# Mutations in a minibinder against aspartate kinase

Target, aspartate kinase: MAGERDLRKLLGSMRPHLDPGRFVYAVVDGGVPEGVRPVVTVAEEEGLTLVVRQEDADAAGLEYSYVAGRITLRVHSALEAVGLTAAVAQALAEAGLSCNVVAGFHHDHLFVPYERAAEAVGLLERLAARYV

Starting binder: QDYARIEEMDMDIDRDGDFVVVNADLIFSNGNEFLVAAIIDGDELYIYAFDVDRGGQLSLHLPLDADDDEFDAAAQELLDFFNR

All structures and binding changes described here were predicted by computation, and none was measured.

1. The Tyr46Phe mutation boosted predicted affinity for the target. Tyr46, on binder strand 4, had no steady partner, whereas phenylalanine lay against target Arg126, although binder Tyr48 loosened against target Glu125. Removing the hydroxyl may have let the ring settle along the arginine's hydrocarbon stem. This variant became the parent for further mutations.

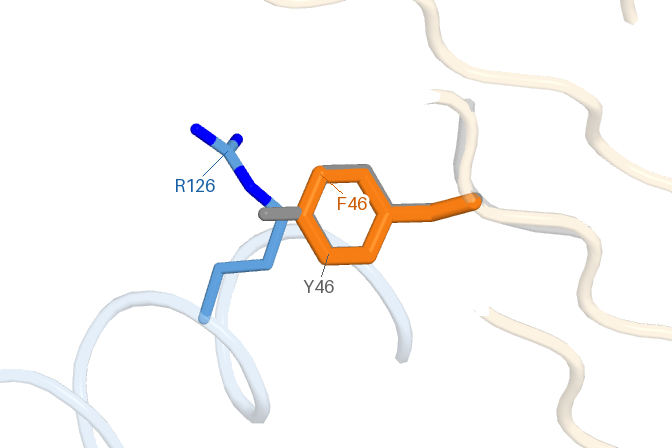
Tyr46Phe beside target Arg126, with the old side chain in gray, the new one in orange and the target in blue. Here and below, any dashes link polar atoms that lie close in one sampled model; the discussion ignores those that don't recur across predictions.

2. Phe50Trp, also on strand 4, was predicted to be strongly affinity-reducing. Both rings touched target Leu18, but binder Asn23 gained a contact with target Arg116 while binder Ile39 left target Gly122. The larger ring perhaps disturbed the fit elsewhere, and the parent was kept.

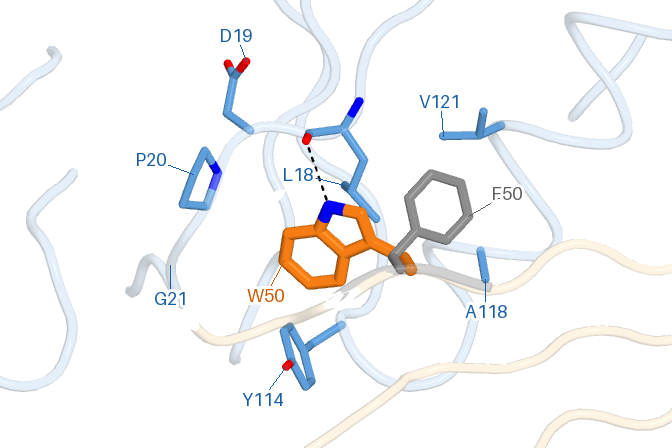
Phe50Trp among target Leu18, Tyr114, Ala118 and Val121.

3. Judged against the parent, the Val52Tyr variant's modelled hold on the target was looser. The loop valine had only grazed target Tyr114, whereas tyrosine met target Gly21, Arg22 and Tyr114 and hydrogen-bonded to Arg22. These added contacts did not explain the decline, and the mutation was dropped.

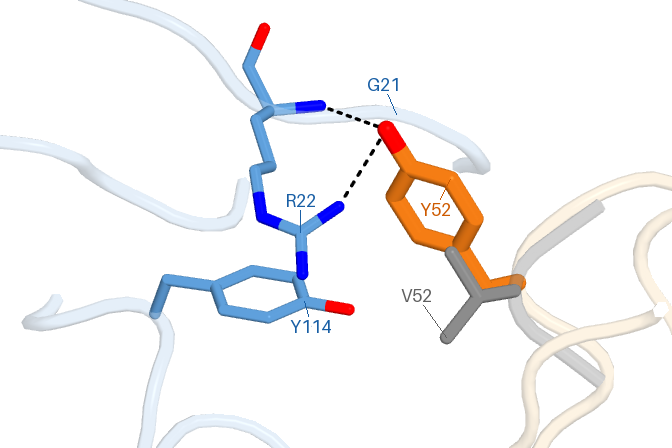
Val52Tyr with target Gly21, Arg22 and Tyr114.

4. For Ser59Asp, the model predicted severely impaired binding. The strand 5 serine had lightly touched target Glu125, and the variant could not be placed reliably on the target. Repulsion between two carboxylates was a plausible cause, and Ser59 stayed.

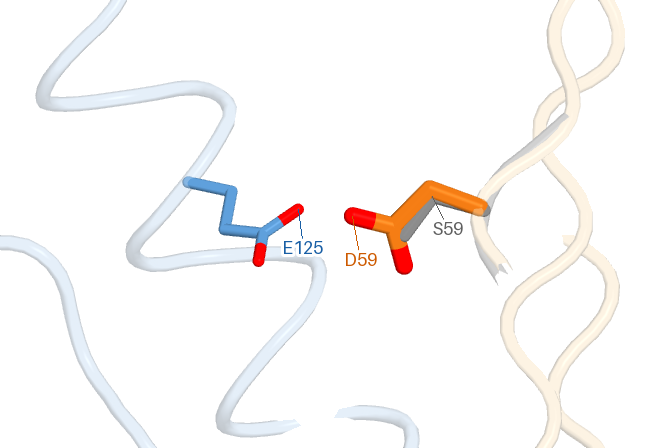
Ser59Asp near target Glu125, with the variant laid onto the parent's pose.

5. The Leu35Ser mutation greatly compromised predicted affinity. Leucine on strand 3 had rested against target Tyr114, but serine only brushed target Ala118, and the binder shifted. A small polar group probably could not replace hydrophobic packing against the ring, so leucine was retained.

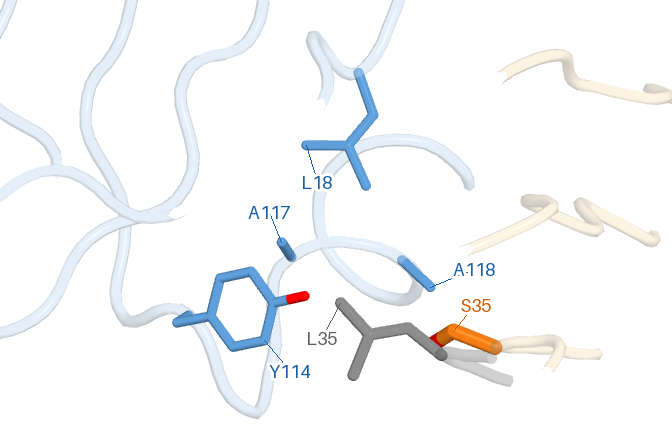
Leu35Ser with target Leu18, Tyr114, Ala117 and Ala118.

6. Ile39Arg, on strand 3, was computed to be sharply affinity-reducing. Isoleucine had covered Gly122 and Leu123 of the target helix, whereas arginine met target Tyr114 in a different binding arrangement. The close approach over a glycine likely left no room for a long, charged side chain. The parent stood.

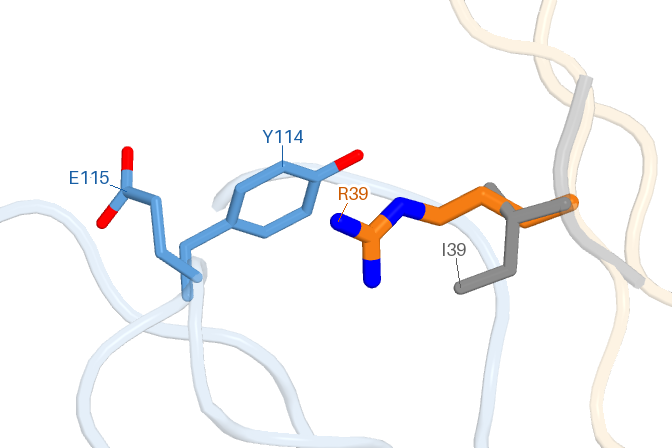
Ile39Arg near target Tyr114 and Glu115, with the parent laid onto the new pose.

7. The Asp25Gly variant's predicted hold was about as firm as the parent's. Neither residue at this strand 2 position touched the target steadily. Elsewhere, binder Glu33 gained a hydrogen bond to target Tyr114, and binder Ile39 lost contact with target Gly122. The mutation was not carried forward.

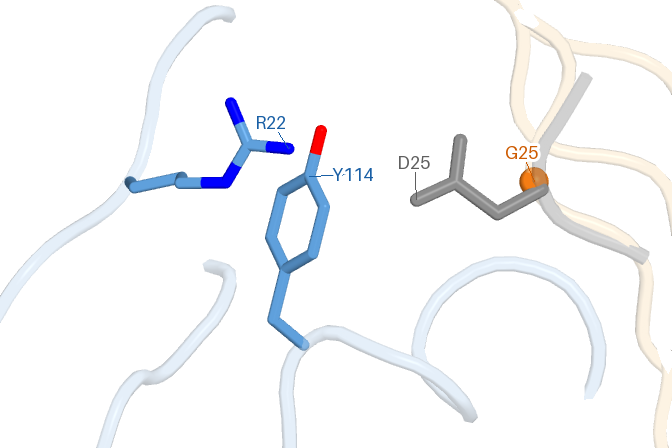
Asp25Gly with target Arg22 and Tyr114.

8. Modelling Asn23Lys gave greatly impaired binding. The strand 2 asparagine had hydrogen-bonded to target Glu119. With lysine, no trustworthy arrangement of the complex emerged, so the cause could not be read from contacts. Asparagine was kept.

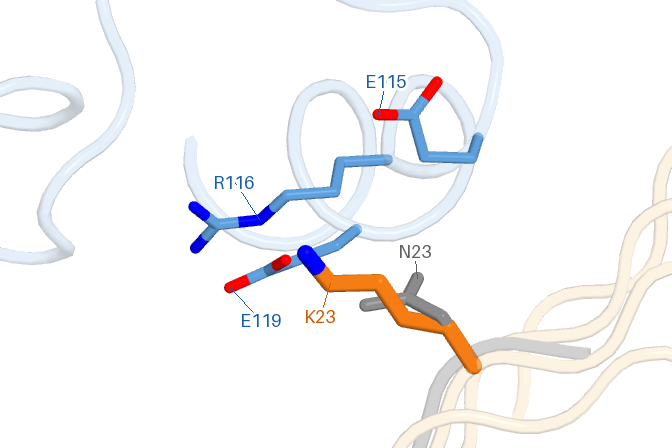
Asn23Lys superimposed on the parent's pose, near target Glu115, Arg116 and Glu119.

9. The Tyr48Asp mutation severely compromised expected affinity. Tyrosine on strand 4 had skimmed target Ala118, Gly122 and Glu125, while the variant's placement was uncertain. A negative charge probably suited neither the nonpolar patch nor the nearby glutamate, and the variant was discarded.

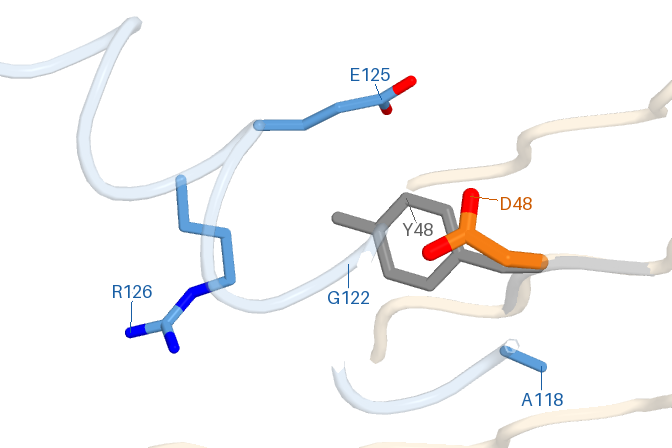
Tyr48Asp superimposed on the parent's pose, near target Ala118, Gly122 and Glu125.

10. Tyr48Thr was predicted to be affinity-enhancing. In place of tyrosine's glancing contacts, threonine nestled against target Ala118 and Val121, and binder Gln57 gained a hydrogen bond to the backbone of target Pro16. A short, branched side chain apparently fitted the helix face better. This variant, carrying Phe46 and Thr48, became the parent.

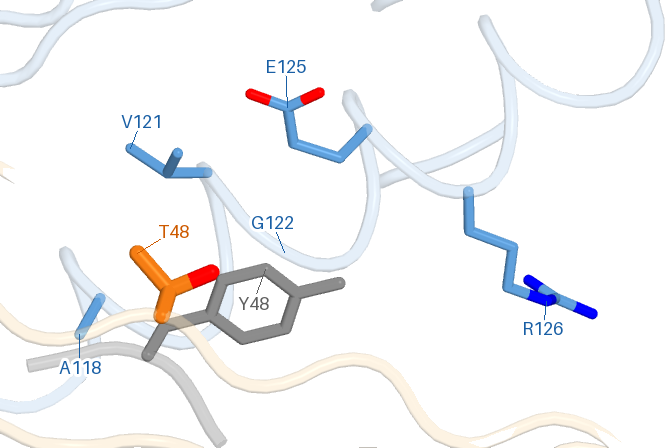
Tyr48Thr with target Ala118, Val121, Gly122 and Glu125.

11. Against the new parent, the Thr48Arg variant's modelled hold was far looser. Arginine traded the contacts with target Ala118 and Val121 for a salt bridge to target Glu125. Binder Phe50 and Val52 gained packing, but binder Ile39 left target Leu123, and binder Phe46 left target Arg126 and Ala129. The gains seemingly could not repay those losses, and Thr48 remained.

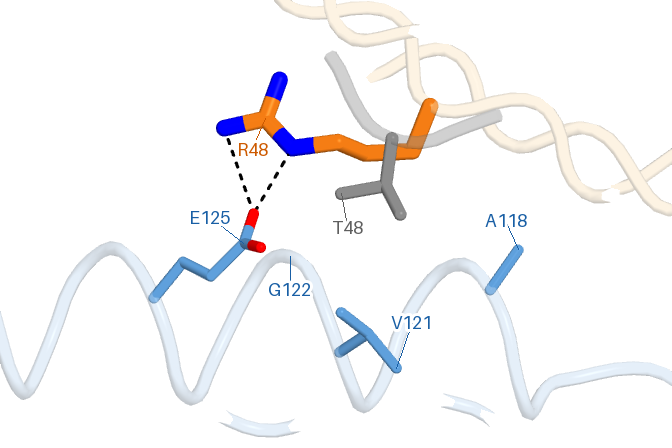
Thr48Arg with target Ala118, Val121 and Glu125.

12. The model returned impaired binding for Thr48Trp. Tryptophan lay over target Gly122 and Arg126 and hydrogen-bonded to Glu125, leaving target Ala118 and Val121 to binder Phe50. Although binder Asp25 gained a salt bridge to target Arg22, binder Phe19, Ile39 and Phe46 each lost a helix contact, which suggested crowding. The parent was unchanged.

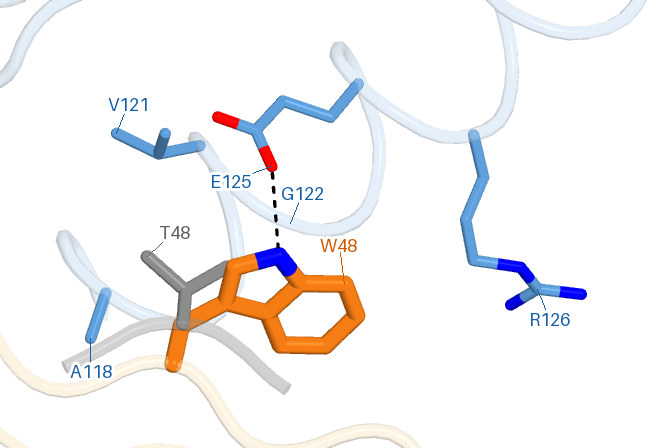
Thr48Trp with target Gly122, Glu125 and Arg126.

13. The Asn23Lys mutation, now made alongside Thr48, compromised predicted affinity. Lysine replaced the hydrogen bond to target Glu119 with a salt bridge but came close to the positive target Arg116, and binder Thr48 slipped off target Ala118. Repulsion may have outweighed the new attraction, and Asn23 stayed.

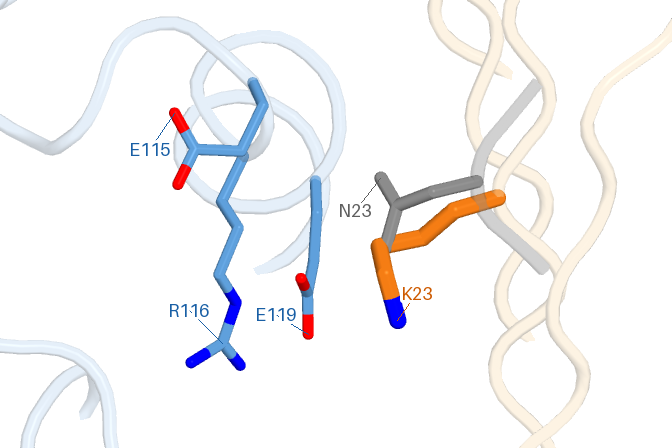
Asn23Lys with target Glu115, Arg116 and Glu119.

14. Phe50Trp, repeated in the Thr48 parent, was computed to be affinity-enhancing. Tryptophan kept the contact with target Leu18, added target Ala117, and hydrogen-bonded to the backbone of target Asp19, which phenylalanine had only rested against. In the adjoining binder loop, Val52 formed a backbone-to-backbone hydrogen bond with target Gly21, and Asp53 a salt bridge with target Arg22. Only position 48 distinguished this design from variant 2, so removing the bulky tyrosine had probably let the indole fit. This variant became the parent.

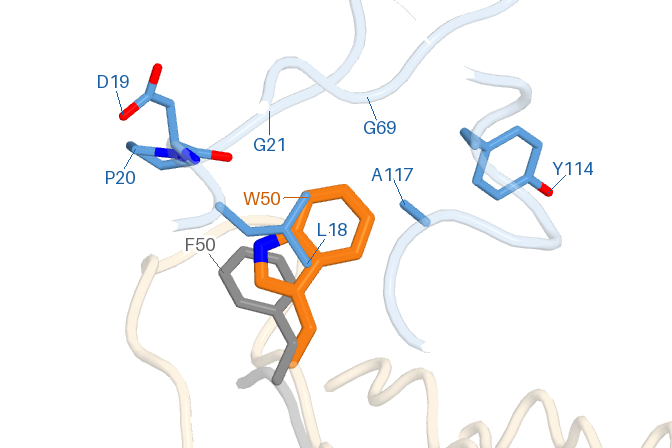
Phe50Trp with target Leu18, Asp19, Gly21 and Ala117.

15. Compared with that parent, the Phe19Asn variant's predicted hold was looser. The strand 2 phenylalanine had leaned on target Arg126, whereas asparagine found no lasting contact. The ring presumably offered the arginine a broad surface that a small amide could not, and it was kept.

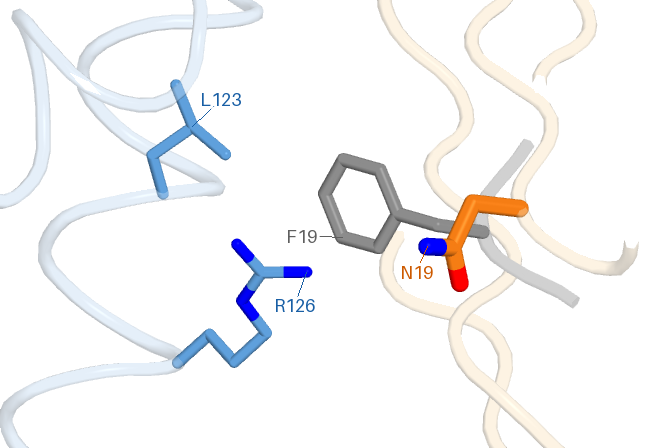
Phe19Asn with target Leu123 and Arg126.

16. For Ser59Tyr, modelled binding was heavily impaired. Serine's hydrogen bond to target Glu125 gave way to simple packing, binder Asp41 lost its packing against target Arg126, and binder Asp53 lost its salt bridge to target Arg22. Together with Ser59Asp, this suggested a need for a small, neutral hydrogen-bond donor. Serine was retained.

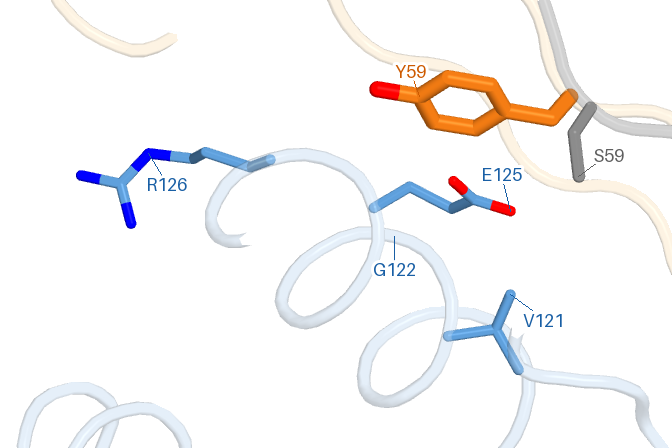
Ser59Tyr with target Val121, Glu125 and Arg126.

17. The Val21Arg mutation, on strand 2, compromised expected affinity. Like valine, arginine lay against target Glu119, and it added a salt bridge there, but it also approached target Arg116. As at binder position 23, like-charge repulsion was the probable cost. The variant was set aside.

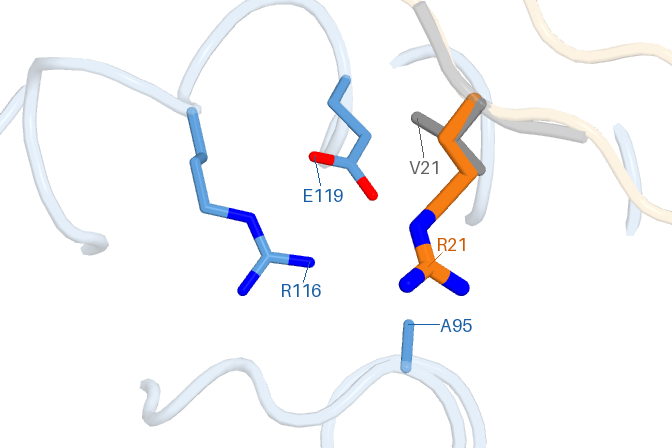
Val21Arg with target Ala95, Arg116 and Glu119.

18. Thr48Val was predicted to be roughly affinity-neutral. The similarly shaped valine touched the same target residues, Ala118 and Val121, implying that threonine's compact branching mattered more than its hydroxyl. The parent kept threonine.

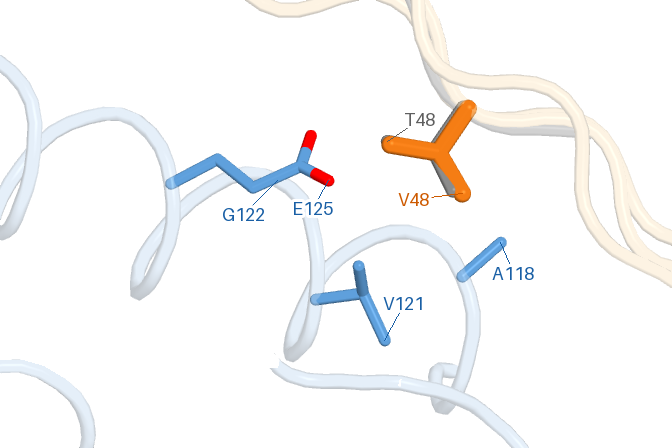
Thr48Val with target Ala118, Val121, Gly122 and Glu125.

19. The Asp41Ile variant's computed hold was looser than the parent's. Isoleucine on strand 3 still touched target Arg126 but could not form aspartate's salt bridge. Binder Phe19 also lost that arginine, while binder Ile39 gained target Glu119. The charge pair likely helped position the arginine, and Asp41 was kept.

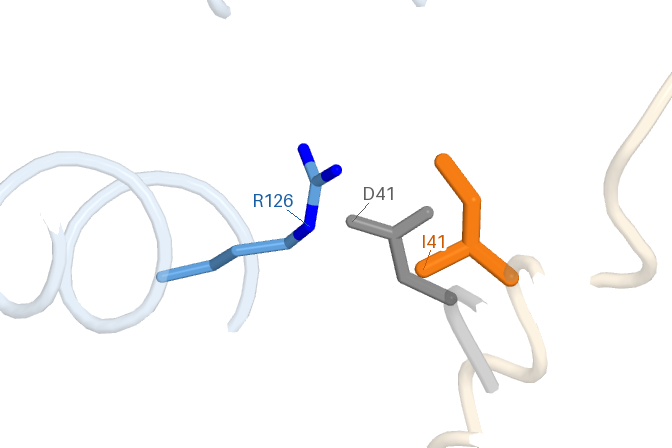
Asp41Ile beside target Arg126.

The best design was variant 14, which combined Tyr46Phe, Tyr48Thr and Phe50Trp. It was predicted to bind far better than the starting binder, and its interface was modelled with confidence.

Final binder: QDYARIEEMDMDIDRDGDFVVVNADLIFSNGNEFLVAAIIDGDELFITAWDVDRGGQLSLHLPLDADDDEFDAAAQELLDFFNR

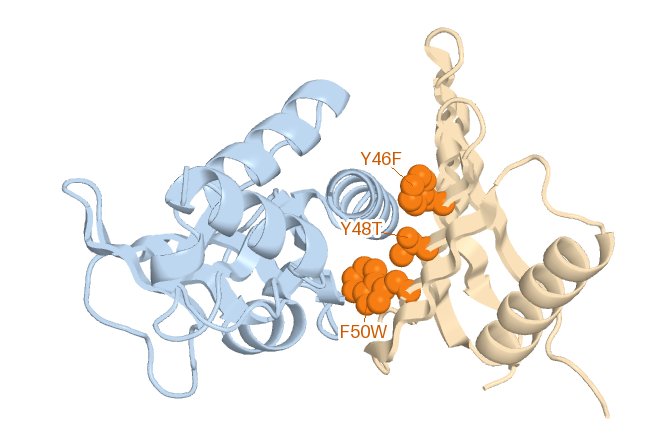
The final complex, with the target in pale blue, the binder in pale orange and the side chains that differ from the start as orange spheres.

Overall, the predictions favored compact, uncharged side chains against the middle of the target helix: threonine or valine at binder position 48 over target Ala118 and Val121, and binder Ile39 over target Gly122 and Leu123. Target Arg126 was best served by the binder's Phe19 and Phe46 rings together with its acidic Asp41, and target Tyr114 by the binder's hydrophobic Leu35. Tryptophan was preferred at binder position 50, against target Leu18 and Asp19, but only once position 48 was small. Target Glu119 and Glu125 favored neutral hydrogen-bond donors, binder Asn23 and Ser59 respectively.

The predictions disfavored positive charge at binder positions 21 and 23, near target Arg116, as well as arginine at binder position 39, bulk or charge at 48, and a bulky or acidic residue at 59. A new salt bridge did not improve predicted binding when it came with a nearby like charge or with lost packing along the helix.